Scientist: The target is a tetratricopeptide repeat protein from Actinomycetes, and the binder is a nanobody.

Target sequence: MFNPDVISSLALDWTGDPYGRFRWAEGLFAQKKYREAARELQALIAEVSDDLDVRHGLLDARLLLARAQYHAAHLTRAEETCRQILADHPTEAYAALLLGRSLERQSRRDEAALVMARARALGAEV

Starting nanobody: QVQLQESGGGLVQAGGSLRLSCAASGGTSSFERMGWFRQAPGKEREFVAASEKDGDVTYYADSVRGRFTISRDNAKNTVYLEMNSLKPEDTAVYYCAAALYTRISGGGEKLKVFWGQGTQVTVSS

Computed backbone of the complex, before any changes:
Amino acid sequence: MFNPDVISSLALDWTGDPYGRFRWAEGLFAQKKYREAARELQALIAEVSDDLDVRHGLLDARLLLARAQYHAAHLTRAEETCRQILADHPTEAYAALLLGRSLERQSRRDEAALVMARARALGAEV
Amino acid sequence: QVQLQESGGGLVQAGGSLRLSCAASGGTSSFERMGWFRQAPGKEREFVAASEKDGDVTYYADSVRGRFTISRDNAKNTVYLEMNSLKPEDTAVYYCAAALYTRISGGGEKLKVFWGQGTQVTVSS
Repeated sequence: MFNPDVISSLALDWTGDPYGRFRWAEGLFAQKKYREAARELQALIAEVSDDLDVRHGLLDARLLLARAQYHAAHLTRAEETCRQILADHPTEAYAALLLGRSLERQSRRDEAALVMARARALGAEV
Repeated sequence: QVQLQESGGGLVQAGGSLRLSCAASGGTSSFERMGWFRQAPGKEREFVAASEKDGDVTYYADSVRGRFTISRDNAKNTVYLEMNSLKPEDTAVYYCAAALYTRISGGGEKLKVFWGQGTQVTVSS
């Protein structure tokens, strides 16, 4: 369980602990190192997601990955990540919003409109 | 056979300075990140500082921010830790760590981490 609001003594143990590696990726994202954040998050998710019990607890990491891919202009990858999130978390409004925005940037307006309608229905501010 | 060798540790009075170095040998690739951890007797190892590949992203533990500076020389595969305003609570064995991505079956990547042997830093009152 990741909790970014915990004060701290951020132990940025990037060497093995999933929480520390996620915090490292958040730092890269904050510095606008989007490709690097995405690379770290993809590796982290792949390393831990072979455990099915852990996969559903990785929502924050998968959302950050989608955001990093979107901002890096890796739009097809961002689309794929958002669809995977929605497959496991069908009511995740932010994933629907980001999917719609990814489709818009790919000039796929009819598909984007459907997904944006889904995002609004889930409570996203479009 | 990547090997990391720390140097520059020693005994210093409180308020003093030390510069640690960690040189990597036996590899051909640039490391994605290099950094420092420390472990005091009876305590768990804790993060100190790290530098991303190009040195443009650095991180510090709150306890050392403003006093320690990390830097890299990629041509020498070396990372440095300049430690100023040292305090007795900085006493620990300091370990260098470096990481790179390696390929795994199926086309993904994983992070592989290498560790040095450690160098003792002792700060006296």

What does the site look like?

Colleague: It spans helices and loops. The target's Leu12, Trp14, Trp24 and Leu28 offer hydrophobic surface, while its Arg21, Lys33, Glu36, Arg39, Glu40 and Glu47 supply charges. Numbering runs sequentially along each chain, without an antibody scheme. Every structure, gain, loss and neutral result here is computed rather than measured.

Scientist: What happens with Val57 to Thr, in the binder's CDR2?

Colleague: Predicted affinity falls sharply. Valine rests against the target's Gln31 and Lys33, whereas threonine only grazes them, and the binder's Asp56 loses its salt bridge to Lys33. Threonine swaps a methyl for a hydroxyl, which in this setting seems to loosen the loop's hold.

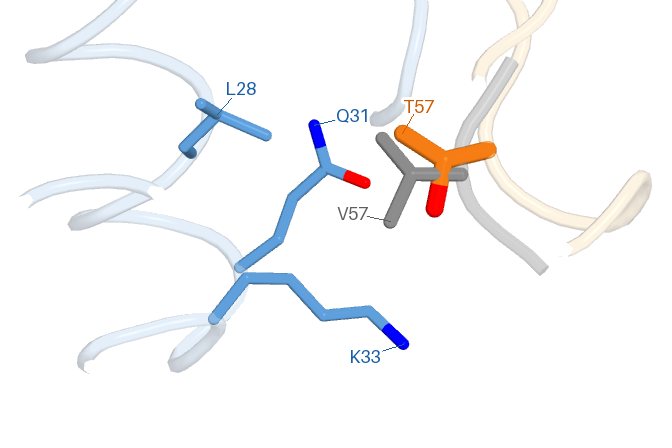
Val57 to Thr, with the old side chain gray, the new one orange, and target Leu28, Gln31 and Lys33 blue. Throughout, dashed lines are the polar contacts of just the one model drawn; a bond that most other predictions lack is treated as absent in the text.

Scientist: And Leu111 to Glu, in CDR3?

Colleague: That variant comes out far behind in the prediction. Leucine lies against the target's Arg21, and its backbone hydrogen-bonds to the target's Glu47. With glutamate, the nanobody has no reliable placement. Repulsion from nearby target acids is one possible cause.

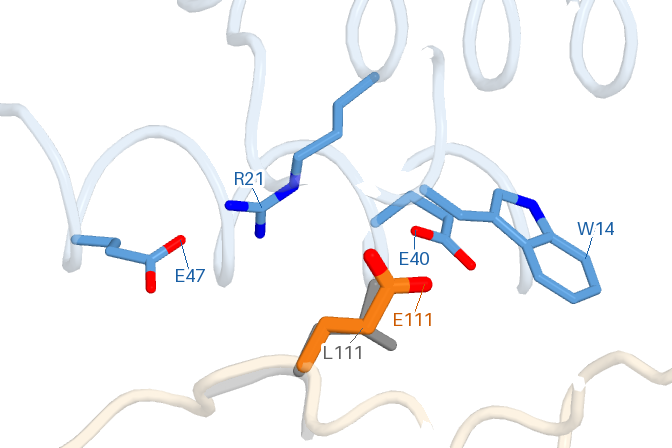
Leu111 to Glu, with target Trp14, Arg21, Glu40 and Glu47.

Scientist: What about the opposite charge, Leu111 to Arg?

Colleague: It is also predicted to weaken binding greatly. Leucine's contacts with target Arg21 and Glu47 again give way to an uncertain binding mode. Since both charges fare badly, the position probably depends on nonpolar packing.

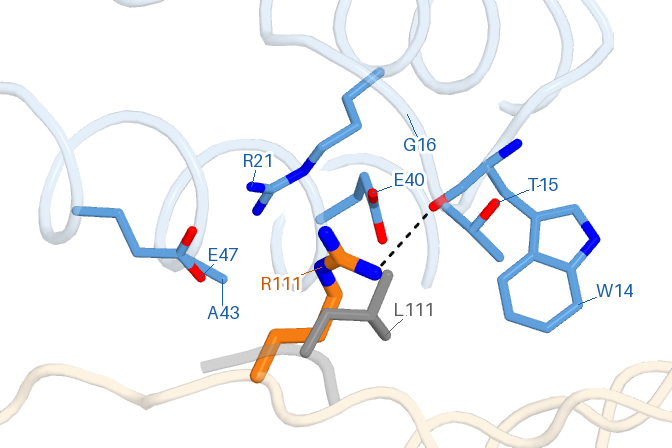
Leu111 to Arg, with target Trp14, Thr15, Gly16, Arg21, Glu40, Ala43 and Glu47.

Scientist: How does Ser29 to Phe, in CDR1, compare?

Colleague: It is inferior by the score. Neither side chain keeps in steady touch with the target. Elsewhere, the binder's Glu52 and Asp54 reach the target's Lys33, and the binder's Asp62 meets the target's Ser9, but these gains do not explain the decline.

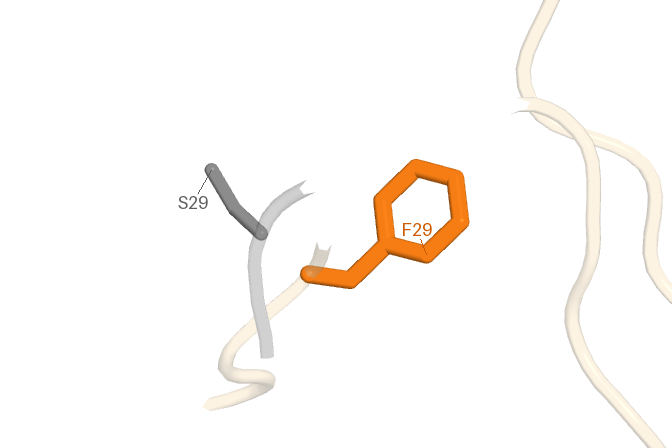
Ser29 to Phe, with no target residue near enough to draw.

Scientist: What does Val113 to Ile do in CDR3?

Colleague: Predicted affinity falls. Valine touches the target's Thr15, and the larger isoleucine reaches Trp14 too. Meanwhile, the binder's Val57 leaves target Gln31, and the binder's Asp54 pairs with target Lys33 but approaches the like-charged Glu36. Those CDR2 shifts may outweigh the added packing.

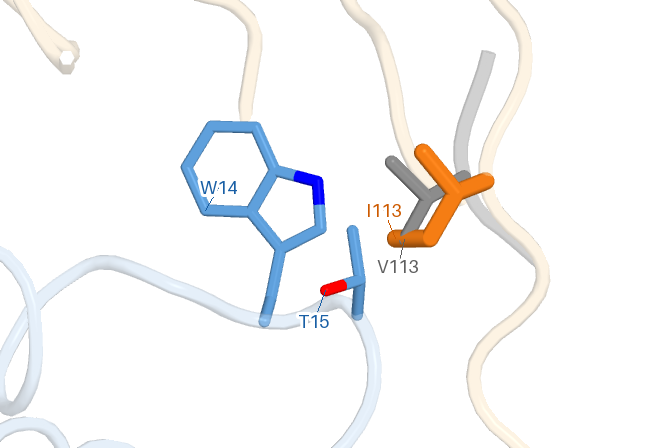
Val113 to Ile, with target Trp14 and Thr15.

Scientist: And Tyr101 to Asn, in the same loop?

Colleague: The mutation is predicted to weaken binding severely. Tyrosine lies along the target's Arg39 and Ala43 and hydrogen-bonds to its Glu40. With asparagine, no dependable complex emerges. Asparagine can form hydrogen bonds too, but presumably lacks the reach and broad ring needed to cover this helix.

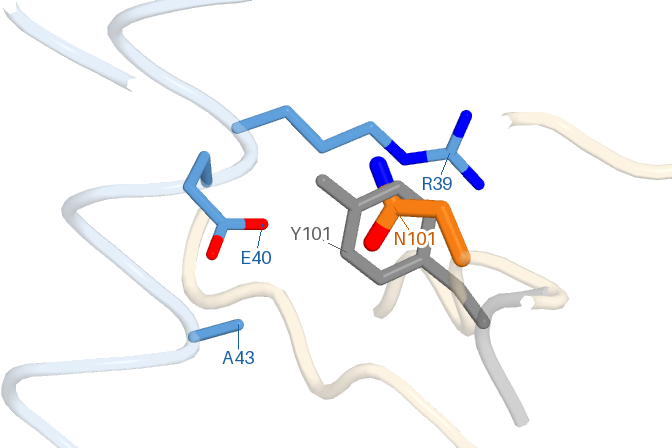
Tyr101 to Asn, overlaid on the earlier design's pose, with target Arg39, Glu40 and Ala43.

Scientist: What about Tyr59 to Phe, in CDR2?

Colleague: This is predicted to strengthen binding, and the variant replaces the starting nanobody as the working design. Tyrosine touches the target's Leu12, Trp24 and Gly27 and hydrogen-bonds to the backbone of Trp24 and Leu28. Phenylalanine, lacking the hydroxyl, gives up those bonds and settles against Trp24, Gly27 and Leu28.

The neighbors adjust too. Target Trp24 gains the binder's Phe47 and loses its Glu52, binder Asp54 replaces Asp56 as the partner of target Lys33, and binder Val57 leaves target Gln31. A purely nonpolar ring may suit this hydrophobic patch better, though the rearrangement could also contribute.

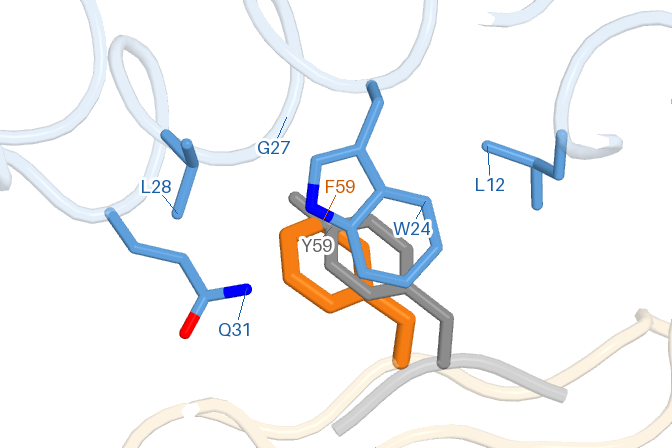
Tyr59 to Phe, with target Leu12, Trp24, Gly27, Leu28 and Gln31.

Scientist: With Phe59 in place, what does Val57 to Thr do?

Colleague: Now predicted affinity rises, and Thr57 joins Phe59 in the working design. Threonine keeps valine's contact with the target's Lys33, and the binder's Tyr101 gains a hydrogen bond to the backbone of target Glu40.

Earlier, this mutation disturbed packing against target Gln31 and broke the salt bridge from binder Asp56. Both are already absent here, so threonine may have less to disrupt. A mutation's predicted effect can reverse when a neighbor changes.

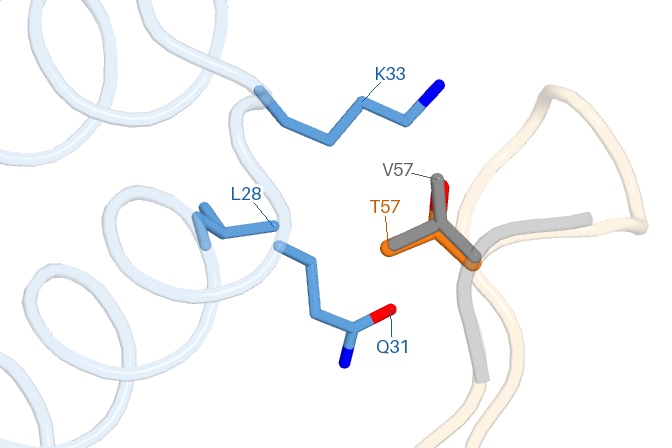
Val57 to Thr in the Phe59 background, with target Leu28, Gln31 and Lys33.

Scientist: How does Arg33 to Leu, in the binder's CDR1, fare?

Colleague: By the score, it is far inferior to the working design. Arginine leans against the target's Trp14 and Trp24 while forming a salt bridge with its Glu40. The leucine variant cannot be placed with confidence, suggesting that hydrophobic bulk alone is no substitute.

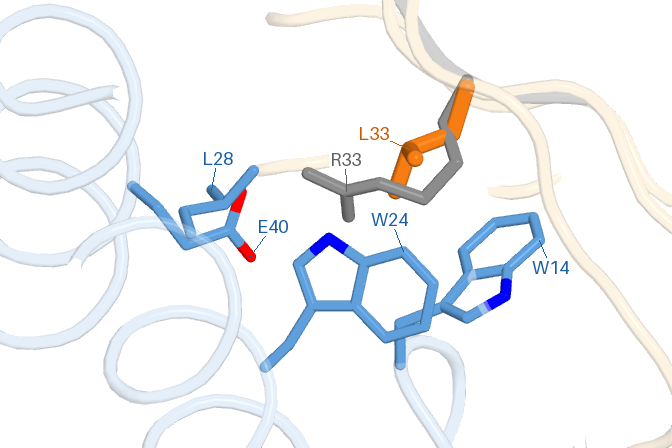
Arg33 to Leu, overlaid on the earlier design's pose, with target Trp14, Trp24, Leu28 and Glu40.

Scientist: And Leu111 to Tyr, in CDR3?

Colleague: It comes out behind in the prediction. Tyrosine still touches the target's Arg21 and adds a hydrogen bond to the backbone of its Trp14, but the bond to Glu47 disappears. The binder's Lys110 also leaves target Glu47, its Val113 leaves target Trp14, and its Tyr101 loses the bond to the target's Glu40 backbone. The bulkier ring seems to unsettle the loop, so leucine's size may matter along with its lack of charge.

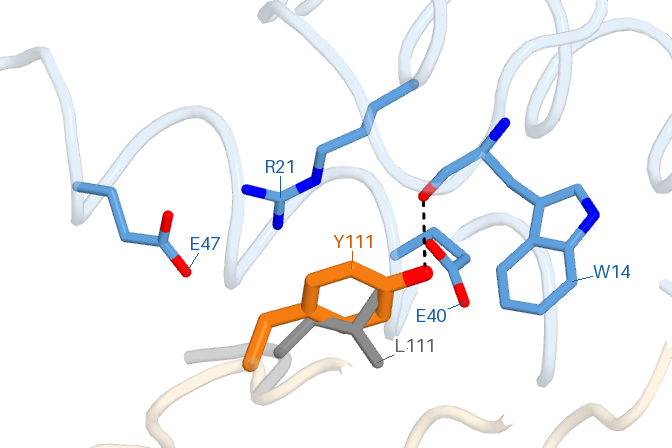
Leu111 to Tyr, with target Trp14, Arg21, Glu40 and Glu47.

Scientist: What happens with the binder's Arg33 to Pro?

Colleague: Predicted affinity falls steeply, and the docking becomes uncertain. Proline can neither span the target's tryptophans as arginine does nor pair with its Glu40, and it may also distort the binder's backbone.

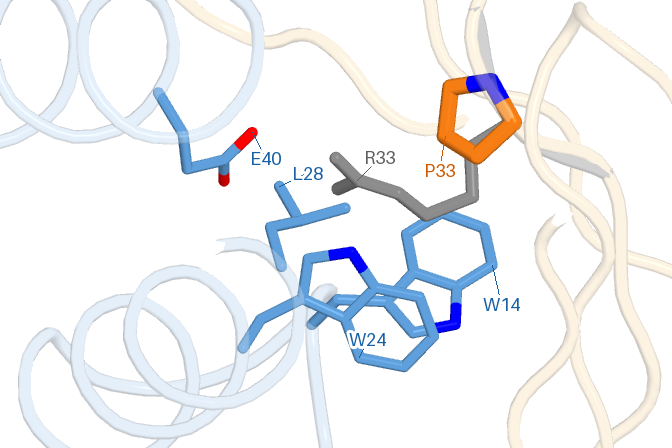
Arg33 to Pro, overlaid on the earlier design's pose, with target Trp14, Trp24, Leu28 and Glu40.

Scientist: What about Thr57 to Glu, in CDR2?

Colleague: That is predicted to weaken binding greatly. Glutamate keeps threonine's contact with the target's Lys33 and adds a salt bridge to it, but sits near the target's Glu36. The binder's Asp54 loses its own bridge to Lys33, and its Tyr101 loses the bond to the target's Glu40 backbone. The new bridge apparently just displaces an existing one while bringing repulsion.

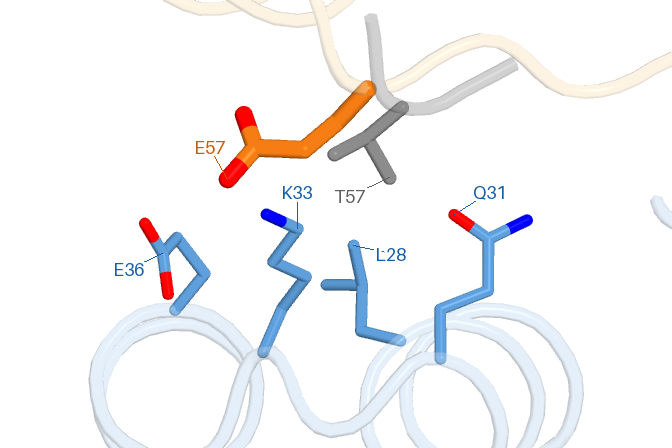
Thr57 to Glu, with target Leu28, Gln31, Lys33 and Glu36.

Scientist: And the binder's Arg33 to Ile?

Colleague: The prediction puts it far behind, with no trustworthy arrangement of the complex. Like leucine and proline, isoleucine is shorter than arginine and uncharged. The position probably needs both reach across target Trp14 and Trp24 and a positive charge for Glu40, although these variants do not separate those roles.

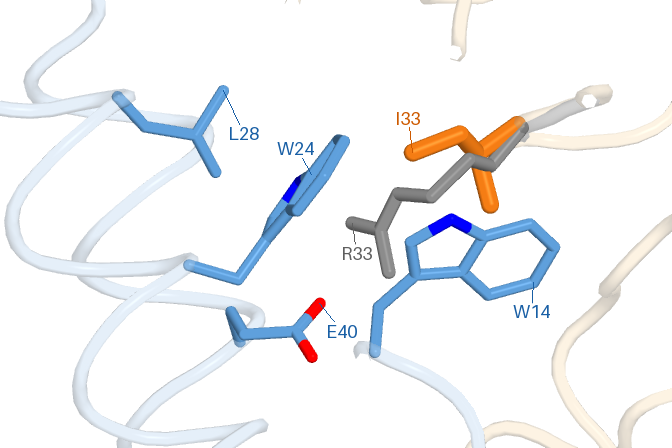
Arg33 to Ile, overlaid on the earlier design's pose, with target Trp14, Trp24, Leu28 and Glu40.

Scientist: How does Phe59 to His, in CDR2, compare?

Colleague: It is inferior by the score. Histidine keeps the contact with target Trp24 but loses Gly27 and Leu28. The binder's Phe47 picks up target Ser9, while its Asp54 comes close to the target's acidic Glu36. As with tyrosine, a more polar ring seems less suited to this patch.

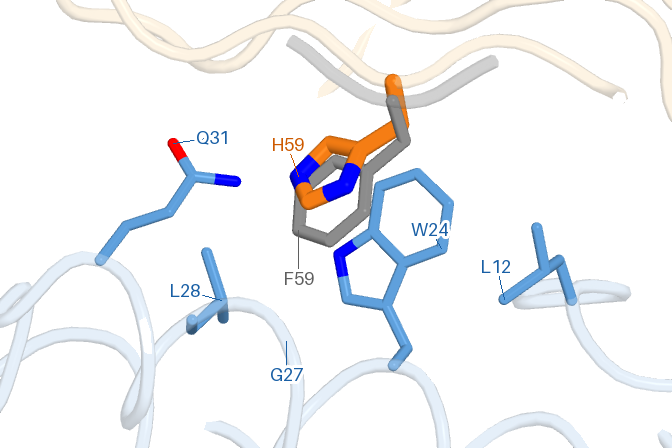
Phe59 to His, with target Leu12, Trp24, Gly27, Leu28 and Gln31.

Scientist: What does Glu52 to Lys do in that loop?

Colleague: Predicted affinity falls a long way. Glutamate rests against the target's Leu28, and with lysine the nanobody finds no convincing position. Glu52 has no salt bridge to the target, so its contacts leave the loss unexplained. Repulsion between lysine and the binder's own Arg33 is one guess.

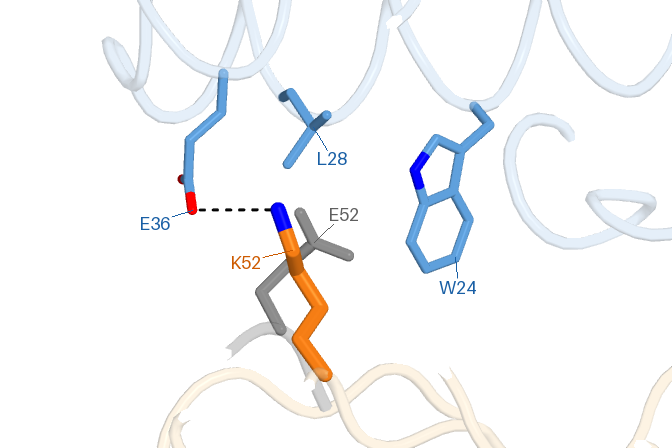
Glu52 to Lys, with target Trp24, Leu28 and Glu36.

Scientist: And Ala97 to Ser, at the base of CDR3?

Colleague: Predicted affinity is essentially unchanged, and the working design keeps alanine. Either residue touches the target's Trp14, which gains contact with the binder's Leu111 and loses it with Ala99. A small hydroxyl appears to be tolerated without benefit.

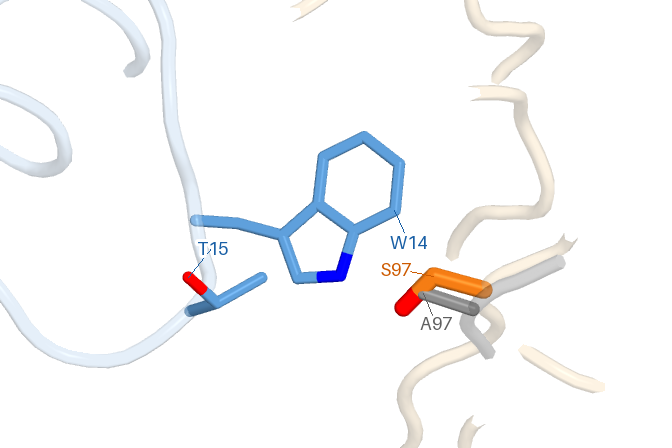
Ala97 to Ser, with target Trp14 and Thr15.

Scientist: Which design is best overall?

Colleague: The one carrying Tyr59 to Phe and Val57 to Thr. It comes out far ahead of the start in the prediction, with a confidently modelled interface.

Final sequence: QVQLQESGGGLVQAGGSLRLSCAASGGTSSFERMGWFRQAPGKEREFVAASEKDGDTTFYADSVRGRFTISRDNAKNTVYLEMNSLKPEDTAVYYCAAALYTRISGGGEKLKVFWGQGTQVTVSS

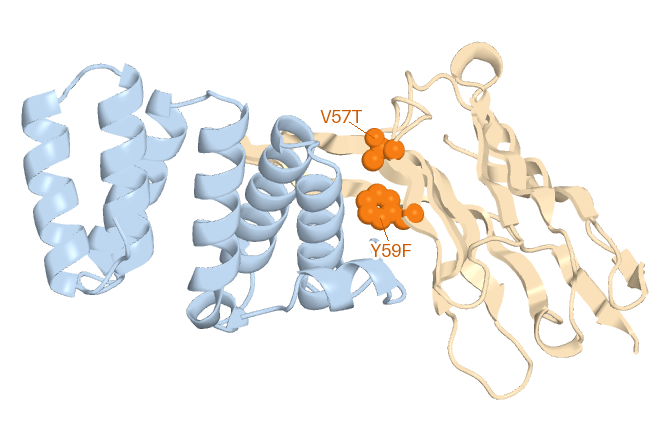
The final complex, with the target pale blue, the binder pale orange, and the mutated side chains Thr57 and Phe59 as orange spheres.

Scientist: So what does this target want from a binder?

Colleague: The predictions favor nonpolar cover for the target's Trp14, Trp24 and Leu28. The binder's Phe37, Phe47, Ala50, Ala97, Ala99 and Val113 contribute to it, and at position 59 phenylalanine is preferred over more polar rings. They also favor the binder's long, positive Arg33, linking those tryptophans to target Glu40, its aromatic Tyr101 along the helix bearing target Arg39, and its aliphatic Leu111 beside target Arg21. In CDR2 they favor keeping Glu52, with Asp54 paired to target Lys33 and a small neutral residue at 57, where threonine helps with Phe59 but hurts with Tyr59.

They disfavor shorter nonpolar residues at binder position 33, asparagine at 101, charge or extra bulk at 111, lysine at 52, and an acid at 57 near target Glu36. Phenylalanine at 29 and isoleucine at 113 are also best avoided, since both add contacts yet lower predicted affinity.